User: The target is a cyclophilin-like fold protein from Mycobacteriaceae.

Target sequence: MTRPVRALQIACSAMLVAACVAPAGRSDTPAPPLRLRVVIGDTTLTGRLFDNATARDLASQLPMTLTFGDLHGVEKGAPLPRKLSVDGMPAGDDPQVGDLGYWAPDGNLVLYYGDVAYWNGIMRIGHLDGDMDALATLSGDFSATVELVG

Starting minibinder: RRLRRPRTPAERRERARRLSRAAAAYFNGRPSLPLDPDEEEFLAEFIEYLRGFSPSERARGISAMWAFLEQ

The predicted pose of the binder on its target:
Amino acid sequence: MTRPVRALQIACSAMLVAACVAPAGRSDTPAPPLRLRVVIGDTTLTGRLFDNATARDLASQLPMTLTFGDLHGVEKGAPLPRKLSVDGMPAGDDPQVGDLGYWAPDGNLVLYYGDVAYWNGIMRIGHLDGDMDALATLSGDFSATVELVG
Amino acid sequence: RRLRRPRTPAERRERARRLSRAAAAYFNGRPSLPLDPDEEEFLAEFIEYLRGFSPSERARGISAMWAFLEQ
Repeated sequence: MTRPVRALQIACSAMLVAACVAPAGRSDTPAPPLRLRVVIGDTTLTGRLFDNATARDLASQLPMTLTFGDLHGVEKGAPLPRKLSVDGMPAGDDPQVGDLGYWAPDGNLVLYYGDVAYWNGIMRIGHLDGDMDALATLSGDFSATVELVG
Repeated sequence: RRLRRPRTPAERRERARRLSRAAAAYFNGRPSLPLDPDEEEFLAEFIEYLRGFSPSERARGISAMWAFLEQ
């Protein structure tokens, strides 16, 4: 019943301080805003990626063809082959209609086309241009190719 | 106690939205908008039902409640 495991937790906190020093350098040239497209059959949605770690990790793996499914008429989600980095991301977010997101608990890429509440684990990573009517009219699962535009 | 019945589909959607956001706010430690007393009682029971679930299961449960309340 009496275990000193909690003392080791304090020592792990010291290692977190050292990790914070490592990213202080601005090692990379600031990249221009990345643009992407989501191609669904004959429909193409275009948008931009935000400048954050989760968006950059996604971009490093594009292009990808993914299978999207609907969640309650407000979002389309697709499992990614691996989880993305969430370094420096807030605990969660309240996405806007048109946002591209990442649902960290399940490792899903998400296209938001309806009203969704704040959730811990939602990472906002980009935004799609125009209205989301094309997403709202899709039924069932669909395949889409996600790729950078330049 | 029973939820008061809204008269229109728009009123049902608004109630469903309010309750869904309140449930999400609870599990994410965020403030929520005021609810009517019958809505607060319904929400309290629903939160207890979801308390043992994972974050993803809670999100799916809230979506199912939304669909139910819109009918």

Expert: All structures and binding changes here are computed predictions, not lab measurements.

User: Evaluate how I62E affects this binder compared with the starting sequence.

Expert: It probably underperforms. The mutation puts a charge in place of a hydrophobic side chain in binder helix 3, but neither version docks convincingly, so contacts can't explain the drop.

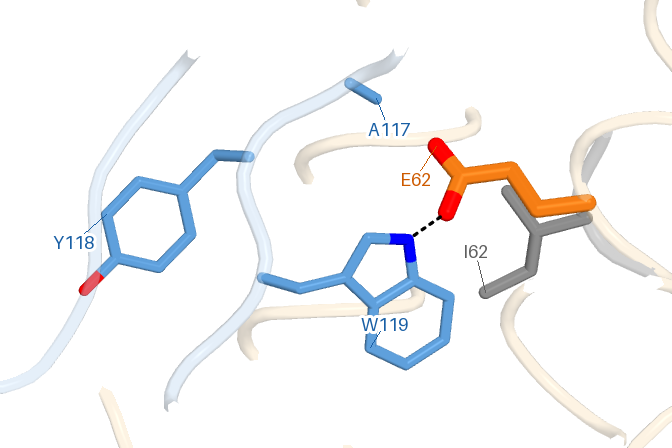
I62E near target A117, Y118 and W119, with the old binder laid onto the new pose (old side chain gray, new orange, target residues blue). Only one of the repeated predictions is pictured each time, with dashes for its possible hydrogen bonds; a bond that most other predictions lack is treated as absent in the text.

User: I'm worried A59R might wreck binding. Should I be?

Expert: No, it should greatly enhance it. The previously unsettled binder now has a defined pose. R59, in helix 3, forms a salt bridge with target E75 and lies against target W103 and W119. Arginine plausibly suits an acid flanked by aromatic rings, offering reach and charge that alanine lacks. This candidate becomes the parent sequence.

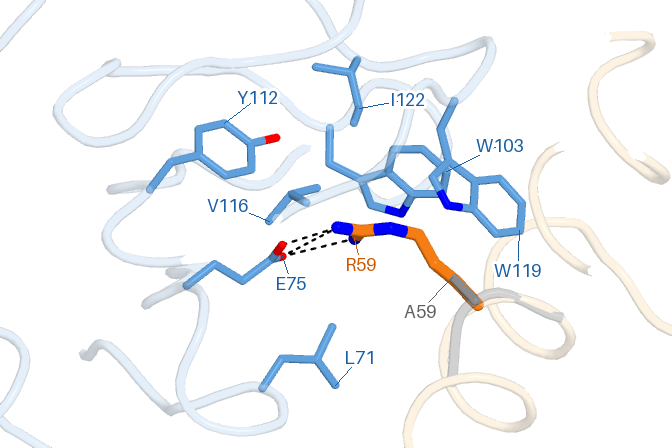
A59R with target E75, W103 and W119.

User: Would F53E help or hurt the interaction with the target?

Expert: Neither, really, in the prediction. This binder loop position makes no lasting target contact as either residue. The parent sequence keeps F53.

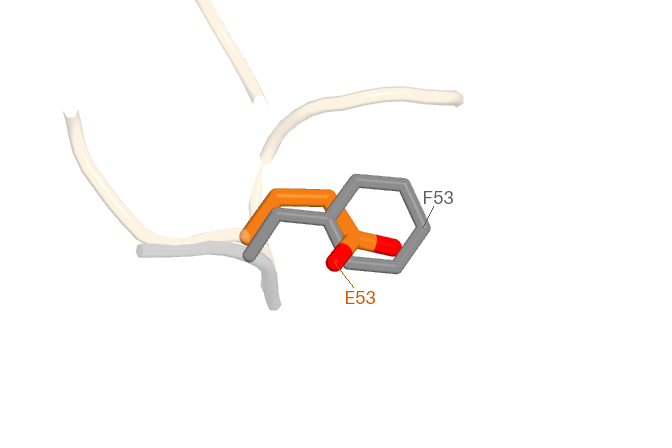
F53E, with no target residue close enough to draw.

User: Does R59T make this binder stickier to the target?

Expert: No, it is predicted to be far less sticky. Threonine still touches target W103 and W119 but loses the salt bridge to E75, and binder W66 leaves target V74. Touching the rings is apparently not enough without the charge pair, so R59 stays.

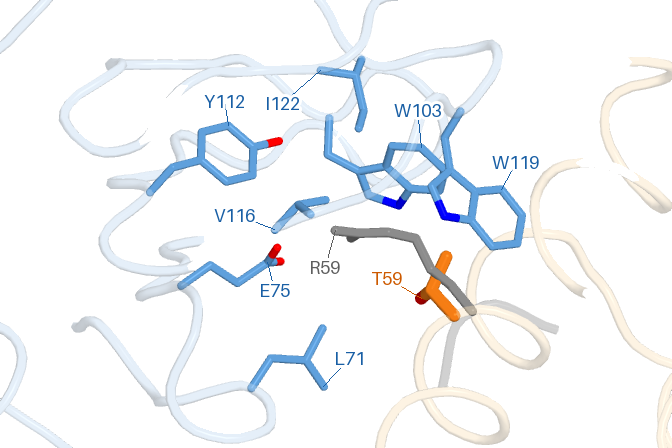
R59T with target E75, W103 and W119.

User: Evaluate N28R+R60L against the parent sequence.

Expert: It probably underperforms by a wide margin. Binder N28, in helix 1, hydrogen-bonds to the backbone of target Y118 and N120, while binder R60 forms a salt bridge with target D106. With both replaced, no reliable pose remains. Either mutation could be responsible.

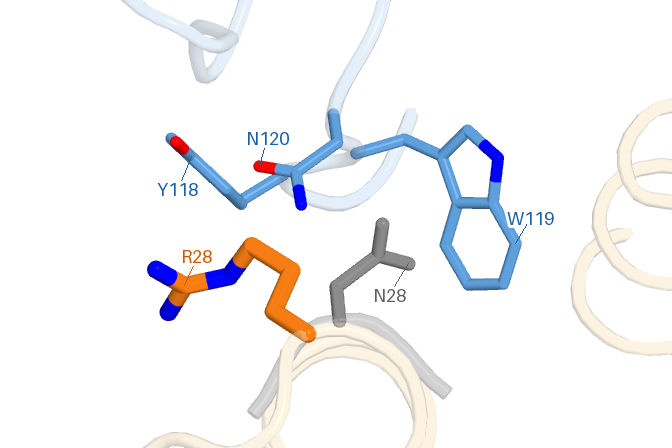
N28R with target Y118, W119 and N120.

User: Could S56R+W66H wreck binding?

Expert: Yes, binding is predicted to worsen sharply. In binder helix 3, S56 hydrogen-bonds to target W103 and D106, whereas arginine offers only a salt bridge to D106. Binder W66 touches target H72 and V74, but the smaller histidine finds no stable contact. The new charge pair doesn't appear to cover these losses.

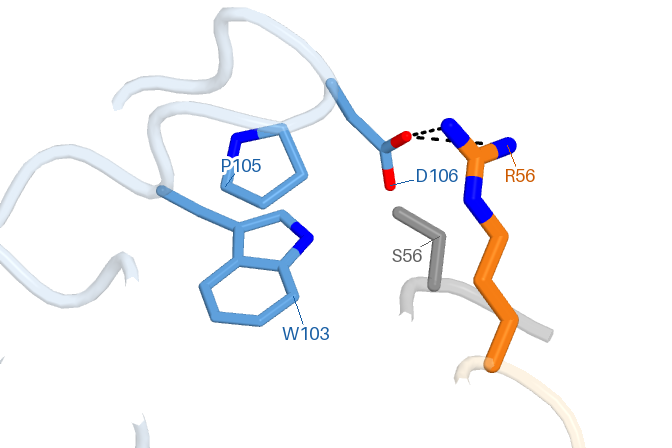
S56R with target W103, P105 and D106.

User: Would R59T+A67S help or hurt?

Expert: Hurt, and badly, by prediction. Binder A67 only grazes target H72, and serine adds a hydrogen bond there. But the salt bridge to target E75 is gone again. R59T alone causes a large drop, and A67S fails to rescue it.

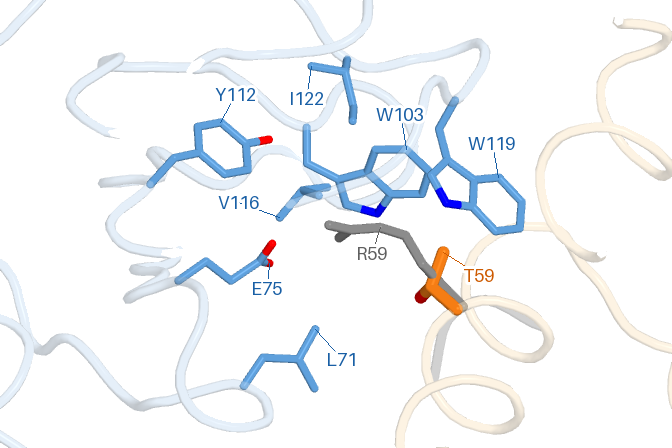
R59T with target E75, W103 and W119.

User: Does N28A+S56R make the binder stickier?

Expert: No, the expectation is much less sticky, with no dependable pose. Alanine cannot make N28's side-chain hydrogen bonds to the target backbone, and arginine may be too long for S56's place by target W103 and D106. Their effects can't be separated.

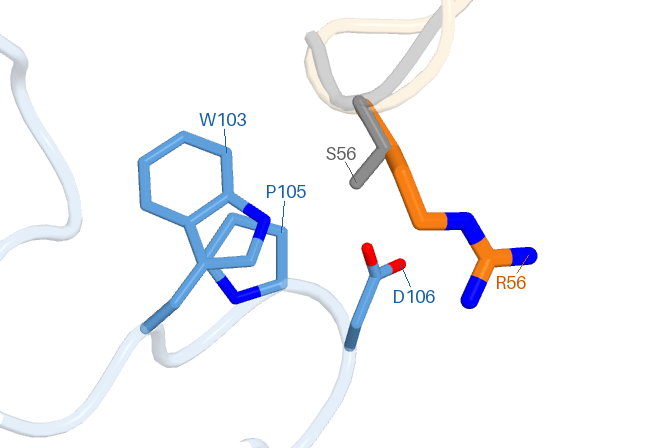
S56R with target W103 and D106, the variant laid onto the earlier design's pose.

User: How does R21S+W66F compare with the parent sequence?

Expert: It probably falls far short. Binder R21, in helix 1, forms salt bridges with target D94 and D115 and rests against A117. Neither serine there nor phenylalanine at 66 holds any target contact, perhaps because both have less reach than the residues they replace.

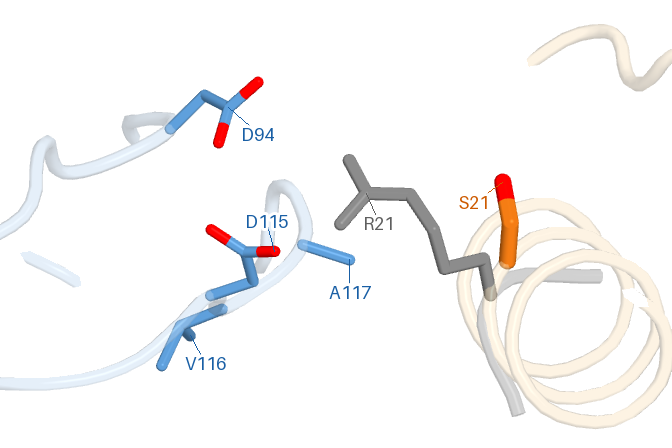
R21S with target D94, D115 and A117.

User: Should I worry about A24M+N28K?

Expert: Yes, predicted binding drops steeply, and the pose becomes uncertain. Binder A24 sits against target W119, where methionine may crowd the ring, and lysine may be unable to reproduce N28's backbone hydrogen bonds. Neither mutation can be blamed alone.

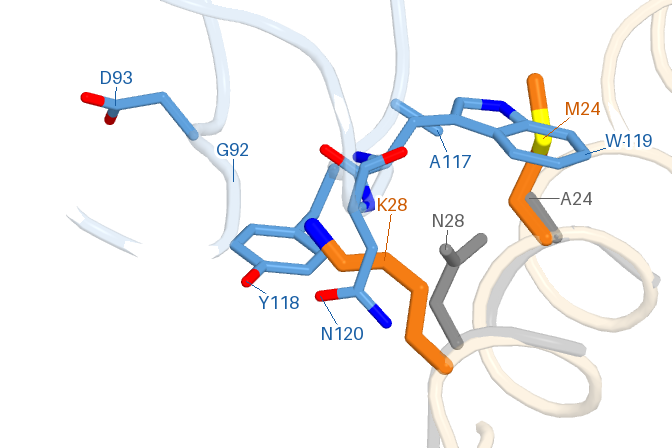
N28K and A24M with target Y118, W119 and N120, the variant laid onto the earlier design's pose.

User: Would S20A+L33P help or hurt?

Expert: Help, according to the prediction. Neither position holds a target contact before or after. Elsewhere, binder R21 gains a hydrogen bond to the target V116 backbone, binder W66 shifts from target V74 to V116, and binder N28 trades its Y118 backbone bond for closer contact with target N120. Alanine may steady helix 1 and proline may stiffen the loop, though neither is tested alone. This is the new parent sequence.

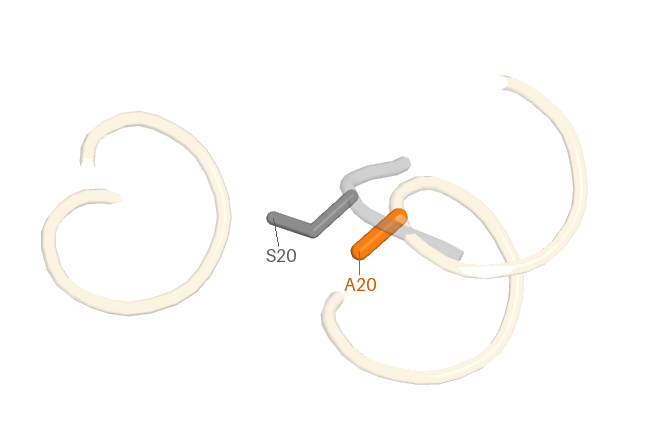
S20A, with no target residue close enough to draw.

User: Does S63G make it stickier?

Expert: No, it is modelled as about equally sticky. Binder S63 touches target L71 and hydrogen-bonds to H72, while glycine merely brushes H72. Binder R60 also loses its salt bridge to target D106, so these contacts seem dispensable. The parent sequence keeps S63.

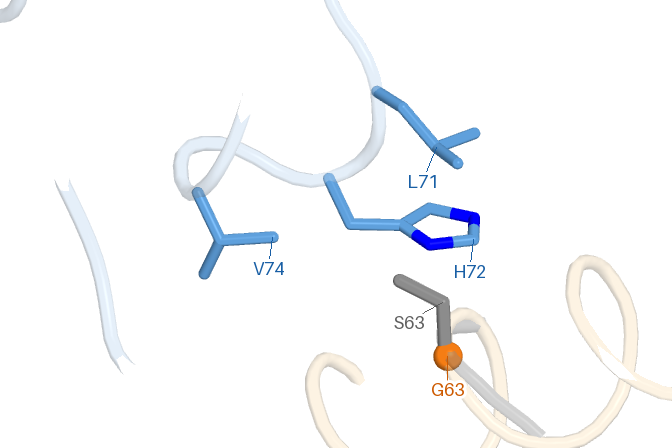
S63G with target L71 and H72.

User: Evaluate how W66L affects the binder.

Expert: It probably underperforms the parent sequence substantially. Binder W66 now lies against target D115 and V116, and leucine keeps neither contact. Histidine and phenylalanine also lose touch here, suggesting that tryptophan's large ring is needed to span the gap.

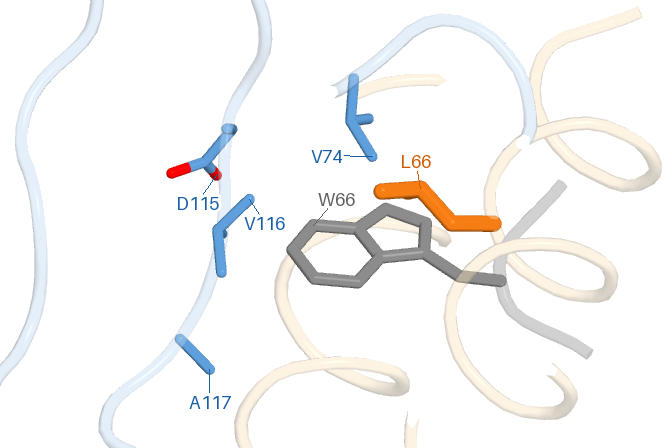
W66L with target V74, D115 and V116.

User: I'm worried R21M+R58Q might wreck binding. Should I be?

Expert: Yes, binding is predicted to worsen. Methionine at binder position 21 still touches target A117 but gives up both salt bridges and the V116 backbone bond. Binder R58 leans on target W119, which glutamine hardly reaches. Binder W66 also moves from target D115 and V116 to H72. Both mutations may contribute.

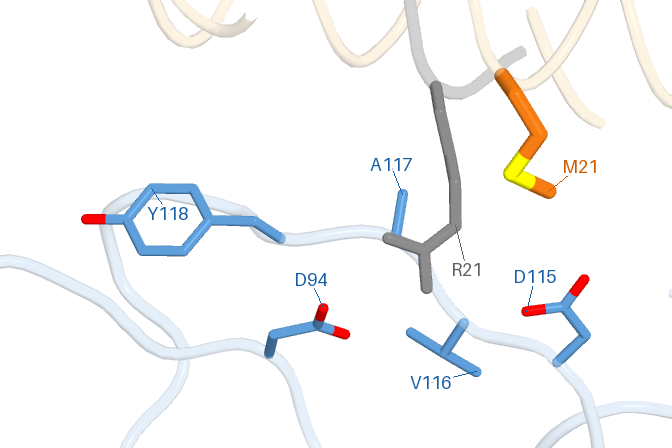
R21M with target D94, D115, V116 and A117.

User: Would N28E+R59S help or hurt?

Expert: It is expected to hurt greatly, and no convincing pose survives. Serine cannot supply R59's salt bridge to target E75, and glutamate lacks the amide N28 can use to donate hydrogen bonds around target N120. Either loss might suffice.

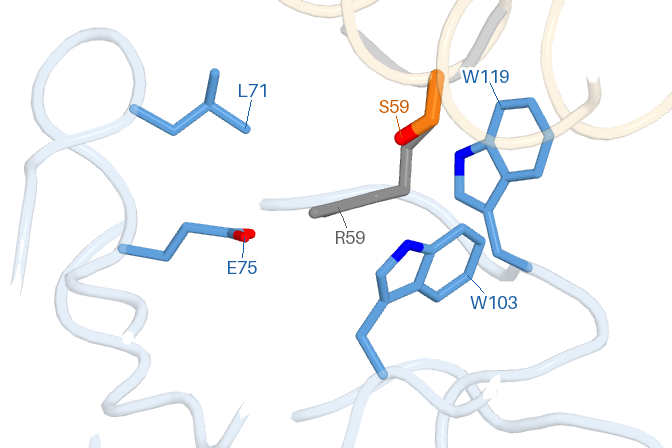
R59S with target E75, W103 and W119, the variant laid onto the earlier design's pose.

User: Does A24M+R30V make the binder stickier?

Expert: No, far less sticky in the model. Methionine touches target W119 as alanine does, but valine loses the contact that binder loop residue R30 makes with target Y118. Binder R21 also loses its bonds to target D94 and V116. Extra bulk at 24 might displace helix 1, but R30V could matter just as much.

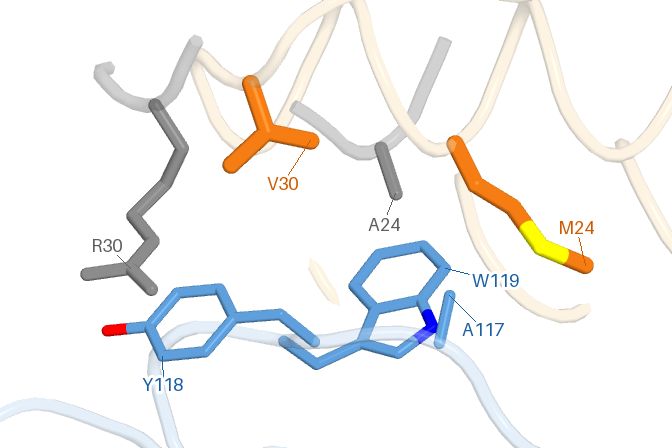
A24M and R30V with target A117, Y118 and W119.

User: Evaluate R21Y against the parent sequence.

Expert: It probably matches it. Tyrosine gives up the salt bridges to target D94 and D115, but hydrogen-bonds to D115 and the V116 backbone and lies along D115, V116 and A117. Reach and hydrogen bonding, which serine and methionine don't combine, can apparently stand in for charge. The parent sequence keeps R21.

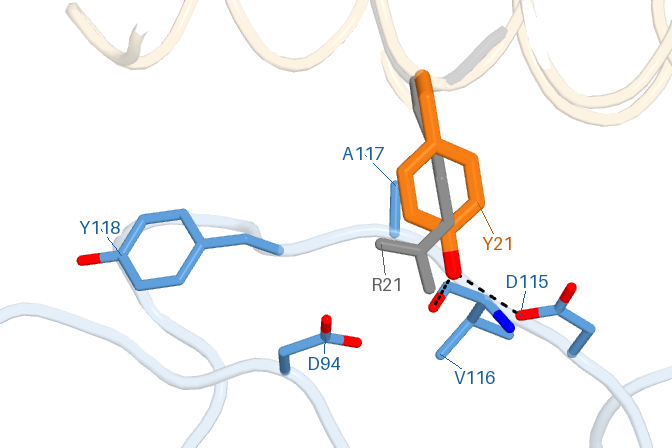
R21Y with target D94, D115, V116 and A117.

User: Which design is best overall, and what does this target want?

Expert: The best carries S20A+L33P+A59R and is predicted to bind far better than the start, with a confidently modelled interface.

Final sequence: RRLRRPRTPAERRERARRLARAAAAYFNGRPSPPLDPDEEEFLAEFIEYLRGFSPSERRRGISAMWAFLEQ

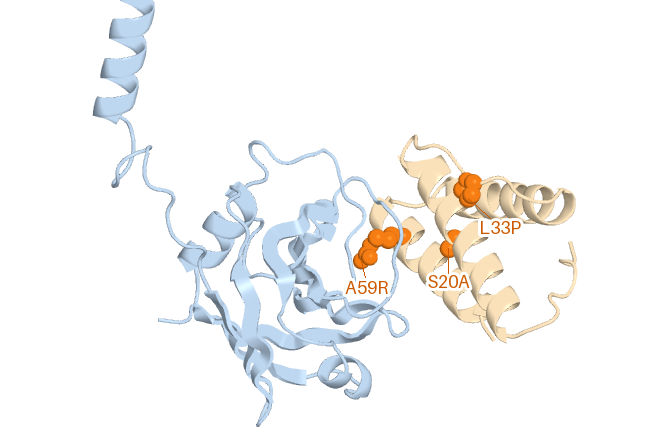
The final complex, target pale blue and binder pale orange, with side chains that differ from the start as orange spheres.

The predictions favor binder helices 1 and 3 gathered around target W119, which binder A24, F27, N28, R58, R59 and I62 all touch. Single mutations most clearly support arginine at 59, pairing with target E75 beside W103 and W119, and tryptophan at 66, reaching target D115 and V116. Binder position 21 suits a long hydrogen-bond donor, arginine or tyrosine, facing that same patch.

Paired mutations suggest, less firmly, keeping binder N28 for its hydrogen bonds at target N120, small residues at 24 and 56, and arginines at 30, 58 and 60. Binder positions 53 and 63 tolerate the changes tried, and A20 with P33 appears to help indirectly. The predictions disfavor short, uncharged residues at 59, smaller side chains at 66, and trading away established hydrogen bonds simply to add charge.